A binder for this avidin-like protein from Archelosauria faced a problem of mixed chemistry. The site spread across β-strands and neighbouring loops, where leucine and aromatic side chains lay among charged groups and exposed backbone. Covering nonpolar surface generally favors binding, but polar groups that lose their water in the process need new partners.

The target sequence was: MGNSGFSLLTLALVTLAAAAQEKCALSGTWTSSRGCRMLIFELKDGAFSGLYLPQKAMVPHNDVLASPLRGAQHDTSYKTQPSFGFTVHWHFQESPAGATTAFVGQCFVDSDGEETLRTAWLLREEAAAAREDWKATRVGTNVFTRVK

The starting design, a helical minibinder of 66 residues, was: MTLKEHFLEPWEIAKEAAKNSKNEQFREDAYWWMYVIRKQAKEQGFDVKELGFIPDEKIKEFEKLD

Predicted structure:
Amino acid sequence: MGNSGFSLLTLALVTLAAAAQEKCALSGTWTSSRGCRMLIFELKDGAFSGLYLPQKAMVPHNDVLASPLRGAQHDTSYKTQPSFGFTVHWHFQESPAGATTAFVGQCFVDSDGEETLRTAWLLREEAAAAREDWKATRVGTNVFTRVK
Amino acid sequence: MTLKEHFLEPWEIAKEAAKNSKNEQFREDAYWWMYVIRKQAKEQGFDVKELGFIPDEKIKEFEKLD
């Protein structure tokens, strides 16, 4: 008769492995290396809203106020690492012009359960005239990590 | 700038979550965002009573964490 202890240990390892397959969820609080704070609220049919506050130098003008964001993720009831897009409509303390950043990216979760949002972004500053359009858009990348 | 132009939309987003979220952490986060928005509006010289209330105990709690 085999020792039933080995079967229980095998069962426990299988259940632990299944529990380690976590879904990367967009909702919650996120930060980046520059120290921003971003909250994405609960999704409704893949759509979401939230709030963004940069710490420093995210936008080159005036102090930036808490700014609204809106977006959607790909339909992901079955996906663990969904792609998404959202826009931030920047509100400035003293601003003659507005700015919008569009983020596109993907939510990743590693084997330790660490979640990141890996994004590319386009920052569009409102140009005073169409002839200045060529210099009004900036591009970059950003990695967000979940604040626990 | 006006209170409406800069602060009402972010305020309403946070208030909706503070009132309706079933997740305790999201409600707490939403109150913190309301506190931040109200503080920013007050620093701009607006009458923040027009935005609405945050529970006094939340204000005191967040002021300690500042």

Every structure described here, and every gain, loss or lack of change in binding, was a computational estimate rather than a measurement. Each mutant was built on and compared with the template, meaning the best design so far.

The first mutant was P10M/W33F. Pro10, on the binder's first helix, rested against target His91, while Trp33, on the second, covered target Arg37, Met38, Leu39, Leu51, Tyr52, Leu53 and Ala66. The prediction placed P10M/W33F below the template. Met10 lay against target Ser67 and Pro68, and Phe33 no longer reached Arg37 or Met38. The binder shifted and picked up contacts elsewhere, but its Glu9 lost a salt bridge to target Arg70. That rearrangement may have been the cost, though neither mutation could be singled out.

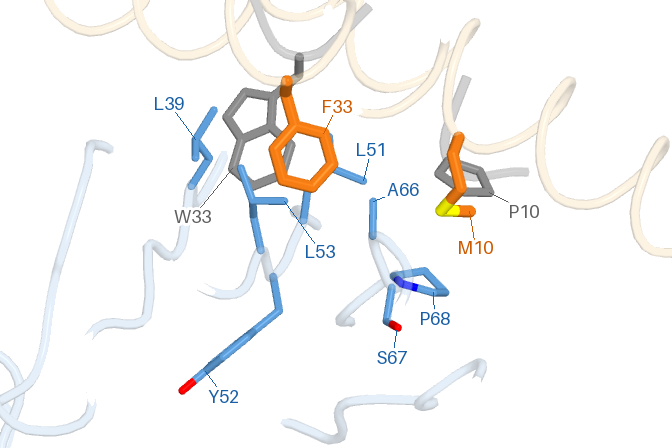
P10M/W33F near target Leu39, Leu51, Leu53 and Pro68, with old side chains in gray, new ones in orange and target residues in blue. Throughout, dashed lines are the polar contacts of just the one model drawn; the discussion ignores those that don't recur across predictions.

I13F changed a first-helix isoleucine nestled among target Phe41, Gly50, Leu51 and Pro68. Computationally, the binder carrying I13F bound far less favorably than the template. No reliable bound arrangement emerged, so any explanation was an inference: a rigid aromatic ring may have been too bulky for the space.

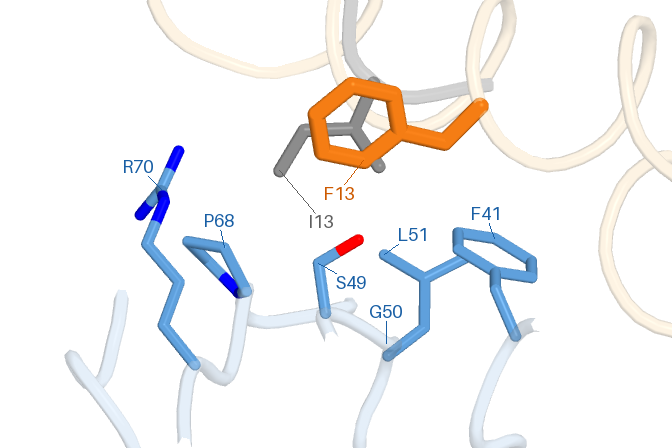
I13F beside target Phe41, Gly50, Leu51 and Pro68.

F7V/W32R replaced two binder aromatics, Phe7 against target Leu65 and Trp32 against target Arg37. It yielded a binder predicted to grip the target much less firmly, and its placement was uncertain. Valine offers less nonpolar surface, and a new arginine could have repelled Arg37, but the two effects were not separated.

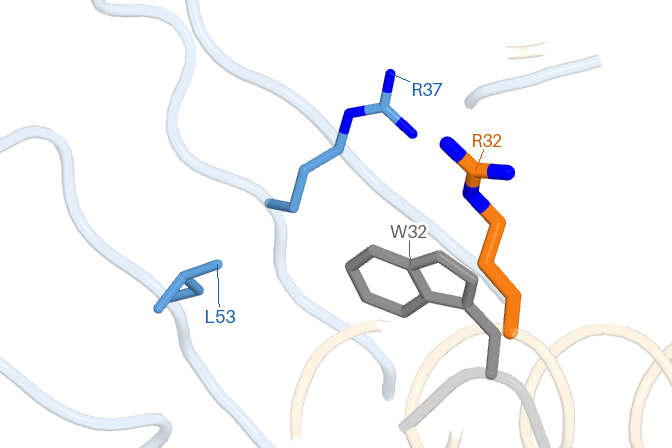
W32R beside target Arg37 and Leu53.

W33Y put a phenol in place of the indole that spanned the target patch around Leu39, Leu51 and Leu53. With this mutation, predicted binding went down sharply. The model offered no dependable contacts, but burying a hydroxyl among leucines without a hydrogen-bond partner was a plausible penalty.

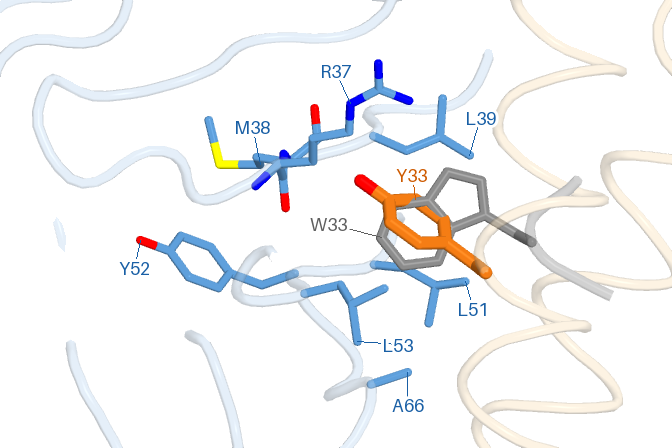
W33Y with target Arg37, Leu39, Leu51, Tyr52 and Leu53.

E9K/Q44H altered two polar binder residues. Glu9 lay against target Pro68 and paired with Arg70, and Gln44, on the second helix, touched target Gln93. What the pair did, basically, was reduce computed binding severely, leaving the complex poorly defined. Placing a positive charge next to Arg70 was the natural suspect, although the histidine might also have contributed.

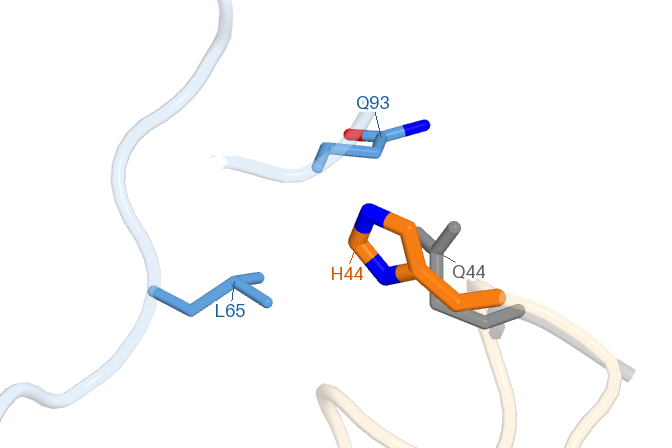
Q44H overlaid on the template's pose, near target Leu65 and Gln93.

I13V removed a single carbon from the binder side chain that met target Phe41, Gly50, Leu51 and Pro68. Relative to the template, it was predicted to be highly detrimental. The binder could not be positioned with any certainty. Since both a larger and a smaller hydrophobic residue had fared badly, this spot seemed to select for shape as well as nonpolar character.

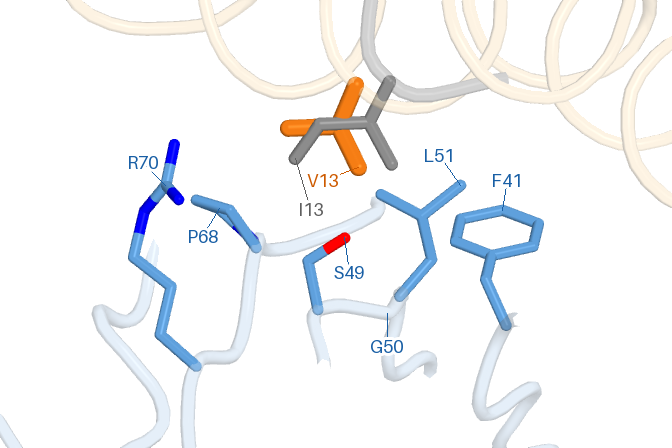
I13V among target Phe41, Gly50, Leu51 and Pro68.

E9Y/Q44N returned to the binder's Glu9, partner of target Pro68 and Arg70, and Gln44, neighbour of target Gln93. The calculation put this mutant far below the template. Tyr9 still touched Pro68 and both leaned on and hydrogen-bonded to Arg70, while Asn44 stayed against Gln93. The missing salt bridge may have mattered, but the contacts did not fully explain so large a drop.

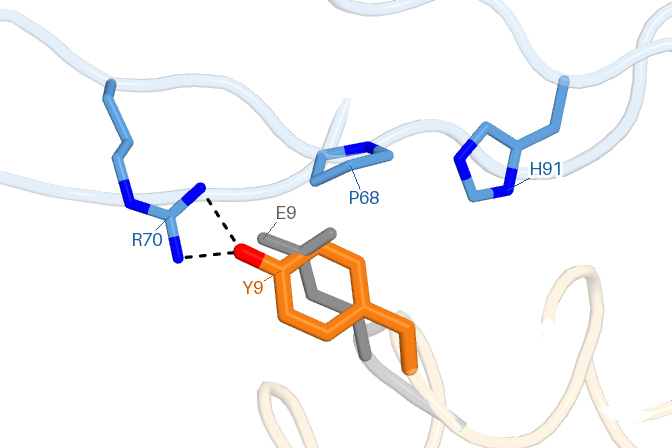
E9Y near target Pro68, Arg70 and His91.

P10D/Q44V made the binder position facing target His91 acidic and the one facing target Gln93 nonpolar. In the model, this mutant compared very unfavorably with the template and found no convincing binding mode. Aspartate is costly to strip of water and valine is a poor helix former, so either could have been responsible.

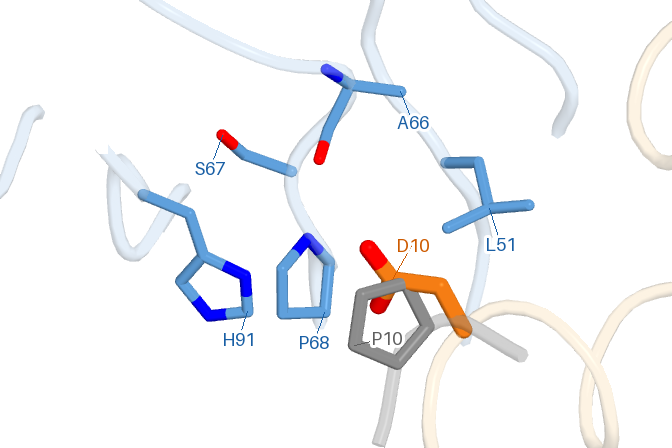
P10D near target Leu51, Pro68 and His91.

E9K, now on its own, reversed the charge of the binder residue paired with target Arg70. It produced a binder expected to hold the target far more weakly, with no trustworthy bound structure. The lysine was thus enough to do damage without Q44H, probably by turning attraction into repulsion.

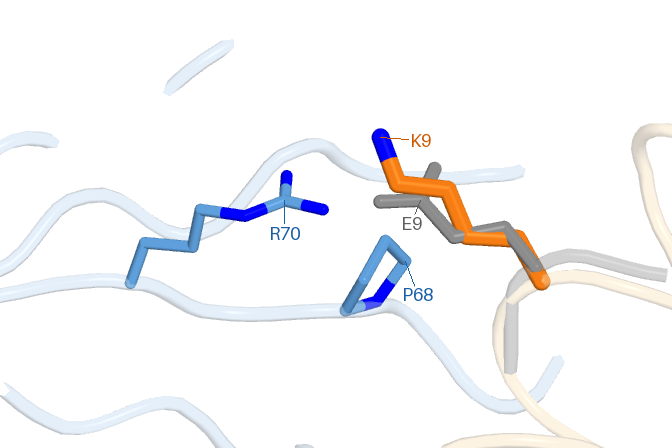
E9K beside target Pro68 and Arg70.

P10Y/W33F enlarged the binder residue against target His91 and shrank the one over target Leu39, Leu51 and Leu53. Here, computed binding went down. Tyr10 met target Leu51 and Pro68, and Phe33 kept the tryptophan's contacts except Ala66. As with P10M/W33F, binder Glu9 parted from Pro68 and Arg70, suggesting that bulk at position 10 disturbed its neighbour. The starting design remained the template.

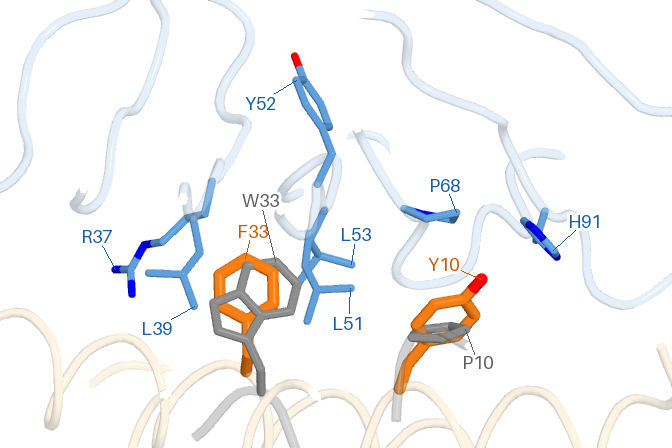
P10Y/W33F with target Leu39, Leu51, Leu53, Pro68 and His91.

H6K replaced a first-helix histidine whose link to the target was a backbone hydrogen bond with His91. In essence, H6K boosted predicted binding greatly. Lys6 kept that bond, lay along target Leu65 and hydrogen-bonded to the backbone of target Phe92 and Gln93. Lysine probably suited this loop because its flexible hydrocarbon stem could cover a leucine while its amino group reached backbone carbonyls. This mutant became the template.

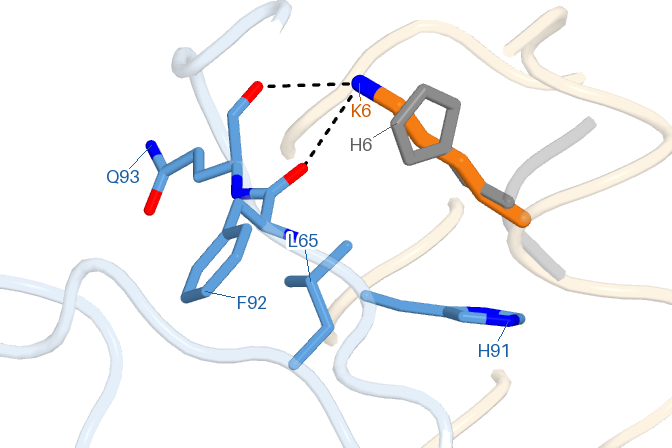
H6K with target Leu65, His91, Phe92 and Gln93.

W33F was then made alone on the Lys6 template, where Trp33 still stretched from target Arg37 across the leucines to Ala66. The mutation was predicted to be roughly neutral for binding and was not kept. Phe33 gave up target Met38 and Tyr52 but retained Arg37, Leu39, Leu51, Leu53 and Ala66, so a nonpolar ring apparently sufficed. This pointed to position 10 as the trouble in the earlier W33F pairs, although those had a different template.

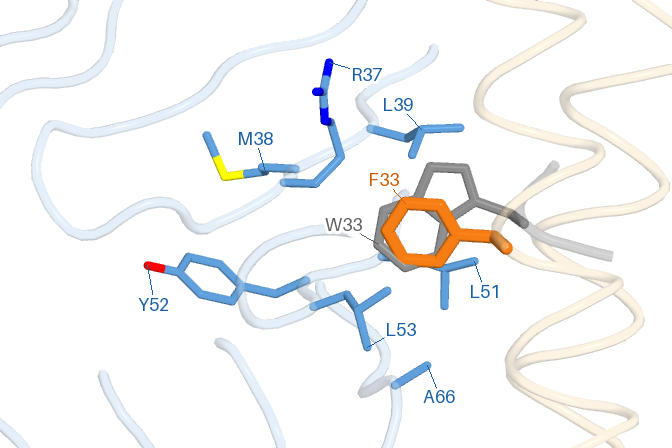
W33F with target Arg37, Met38, Leu39, Leu51, Tyr52 and Leu53.

P10D, also alone, exchanged the binder proline resting on target His91 for aspartate. Modelling placed it far below the template. Asp10 touched target Leu51 and hydrogen-bonded to His91, but binder Lys6 lost its Leu65 contact and its backbone bond to His91, and binder Met1 came away from His91. The new hydrogen bond presumably could not repay the partial burial of a charge and the disturbance nearby.

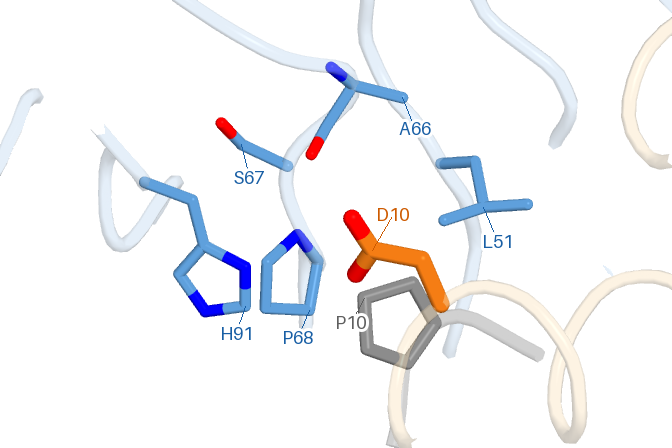
P10D with target Leu51, Ala66, Ser67, Pro68 and His91.

E9Y put a neutral aromatic where the binder's glutamate met target Pro68 and Arg70. Computationally, this mutant bound less favorably than the template. Tyr9 retained Pro68 and hydrogen-bonded to Arg70, while binder Ile13 lost target Gly50 and binder Phe26 lost target Phe41. A neutral hydrogen bond seemed a poor substitute for the charge pair, in keeping with the other mutants at position 9.

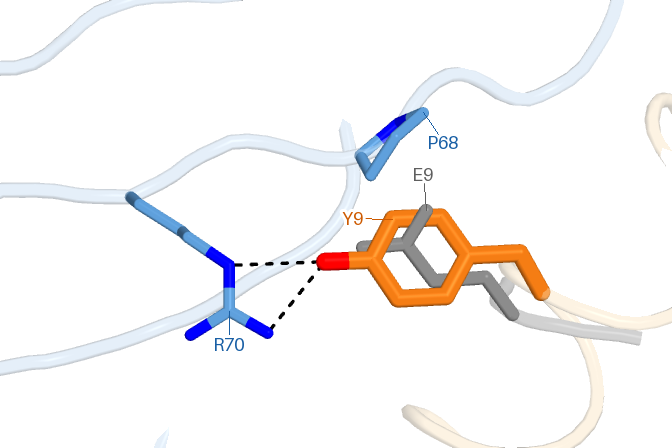
E9Y beside target Pro68 and Arg70.

F26I/K64A combined mutations on the binder's second and third helices. In the template, Phe26 touched target Gly28, Leu39, Ile40 and Phe41, whereas Lys64 had no lasting contact with the target. The pair yielded a binder predicted to grip more firmly. Ile26 sat against target Ser27 and Gly28, Ala64 likewise made no consistent contact, and binder loop residues Lys22 and Asn23 gained backbone hydrogen bonds with target Glu42. The smaller side chain at position 26 may have let the loop approach, but neither mutation was tested alone. Both were carried into the template.

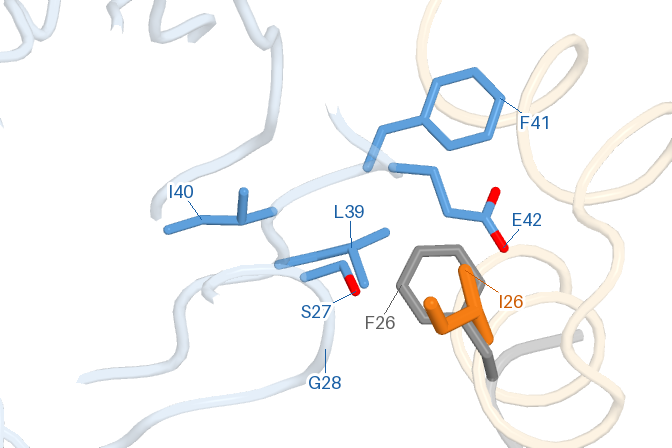
F26I near target Ser27, Gly28, Phe41 and Glu42.

K6H restored the original histidine in place of the lysine that engaged target Leu65, His91, Phe92 and Gln93. On this reversion, predicted binding went down. His6 retained only the backbone bond to His91, and binder Met1 lost its contact with that residue. This supported the idea that lysine's reach mattered, and Lys6 stayed.

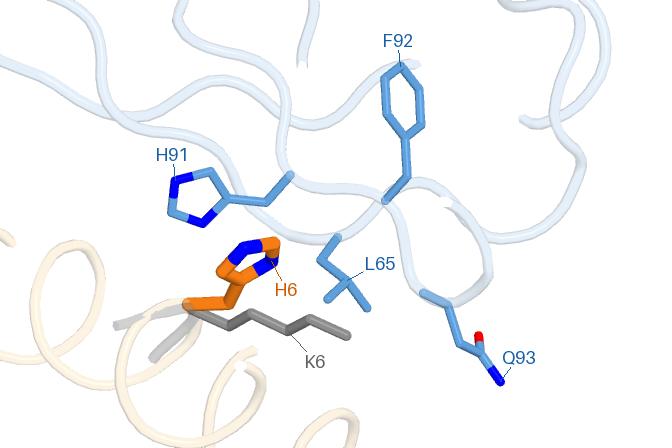
K6H with target Leu65, His91, Phe92 and Gln93.

N23H changed a binder loop residue that shared a backbone hydrogen bond with target Glu42. Relative to the template, it was expected to be about neutral. His23 touched target Ala19 instead, perhaps trading one modest peripheral contact for another, and the mutation was not adopted.

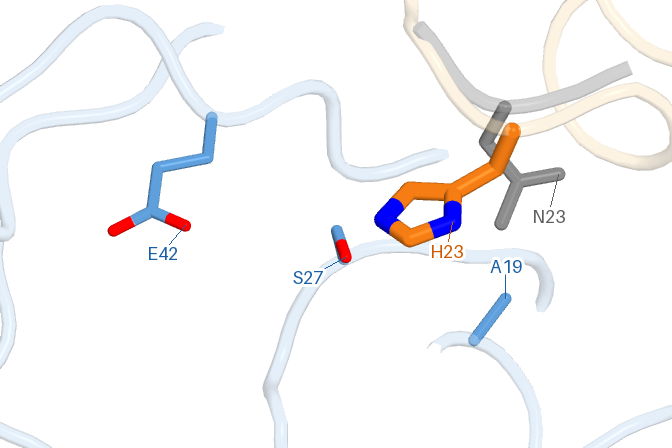
N23H near target Ala19, Ser27 and Glu42.

The best design overall carried H6K/F26I/K64A and was predicted to bind far better than the starting design, with a confidently modelled interface. Its sequence was: MTLKEKFLEPWEIAKEAAKNSKNEQIREDAYWWMYVIRKQAKEQGFDVKELGFIPDEKIKEFEALD

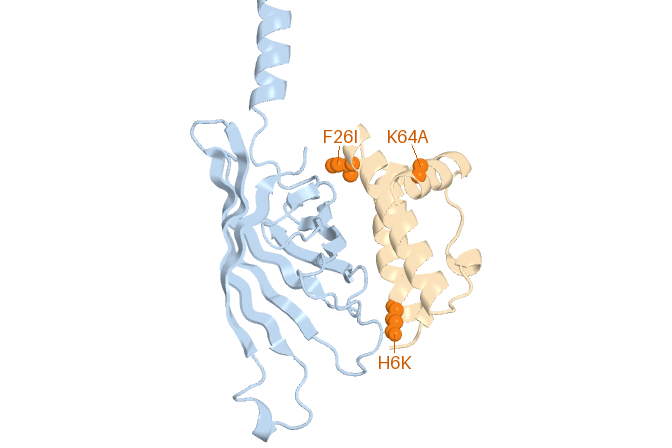
The final complex, with the target in pale blue, the binder in pale orange and the H6K/F26I/K64A side chains as orange spheres.

Taken together, the predictions favored a closely fitted nonpolar centre. Binder position 13 called for isoleucine against target Gly50, Leu51 and Pro68, and position 33 for tryptophan over target Leu39, Leu51 and Leu53, with phenylalanine tolerated on the Lys6 template. Around that centre, they favored lysine at position 6 to reach the backbone of target Phe92 and Gln93, glutamate at 9 to pair with target Arg70, and compact proline at 10 beside target His91. Isoleucine at 26, tested only together with alanine at 64, accompanied useful-looking loop bonds to target Glu42.

The models disfavored enlarging or trimming binder position 13, tyrosine at 33, a neutral aromatic or positive residue at 9, and aspartate at 10. On the weaker evidence of paired mutations, they also argued against bulky residues at 10 and against giving up the binder's Phe7 and Trp32 together.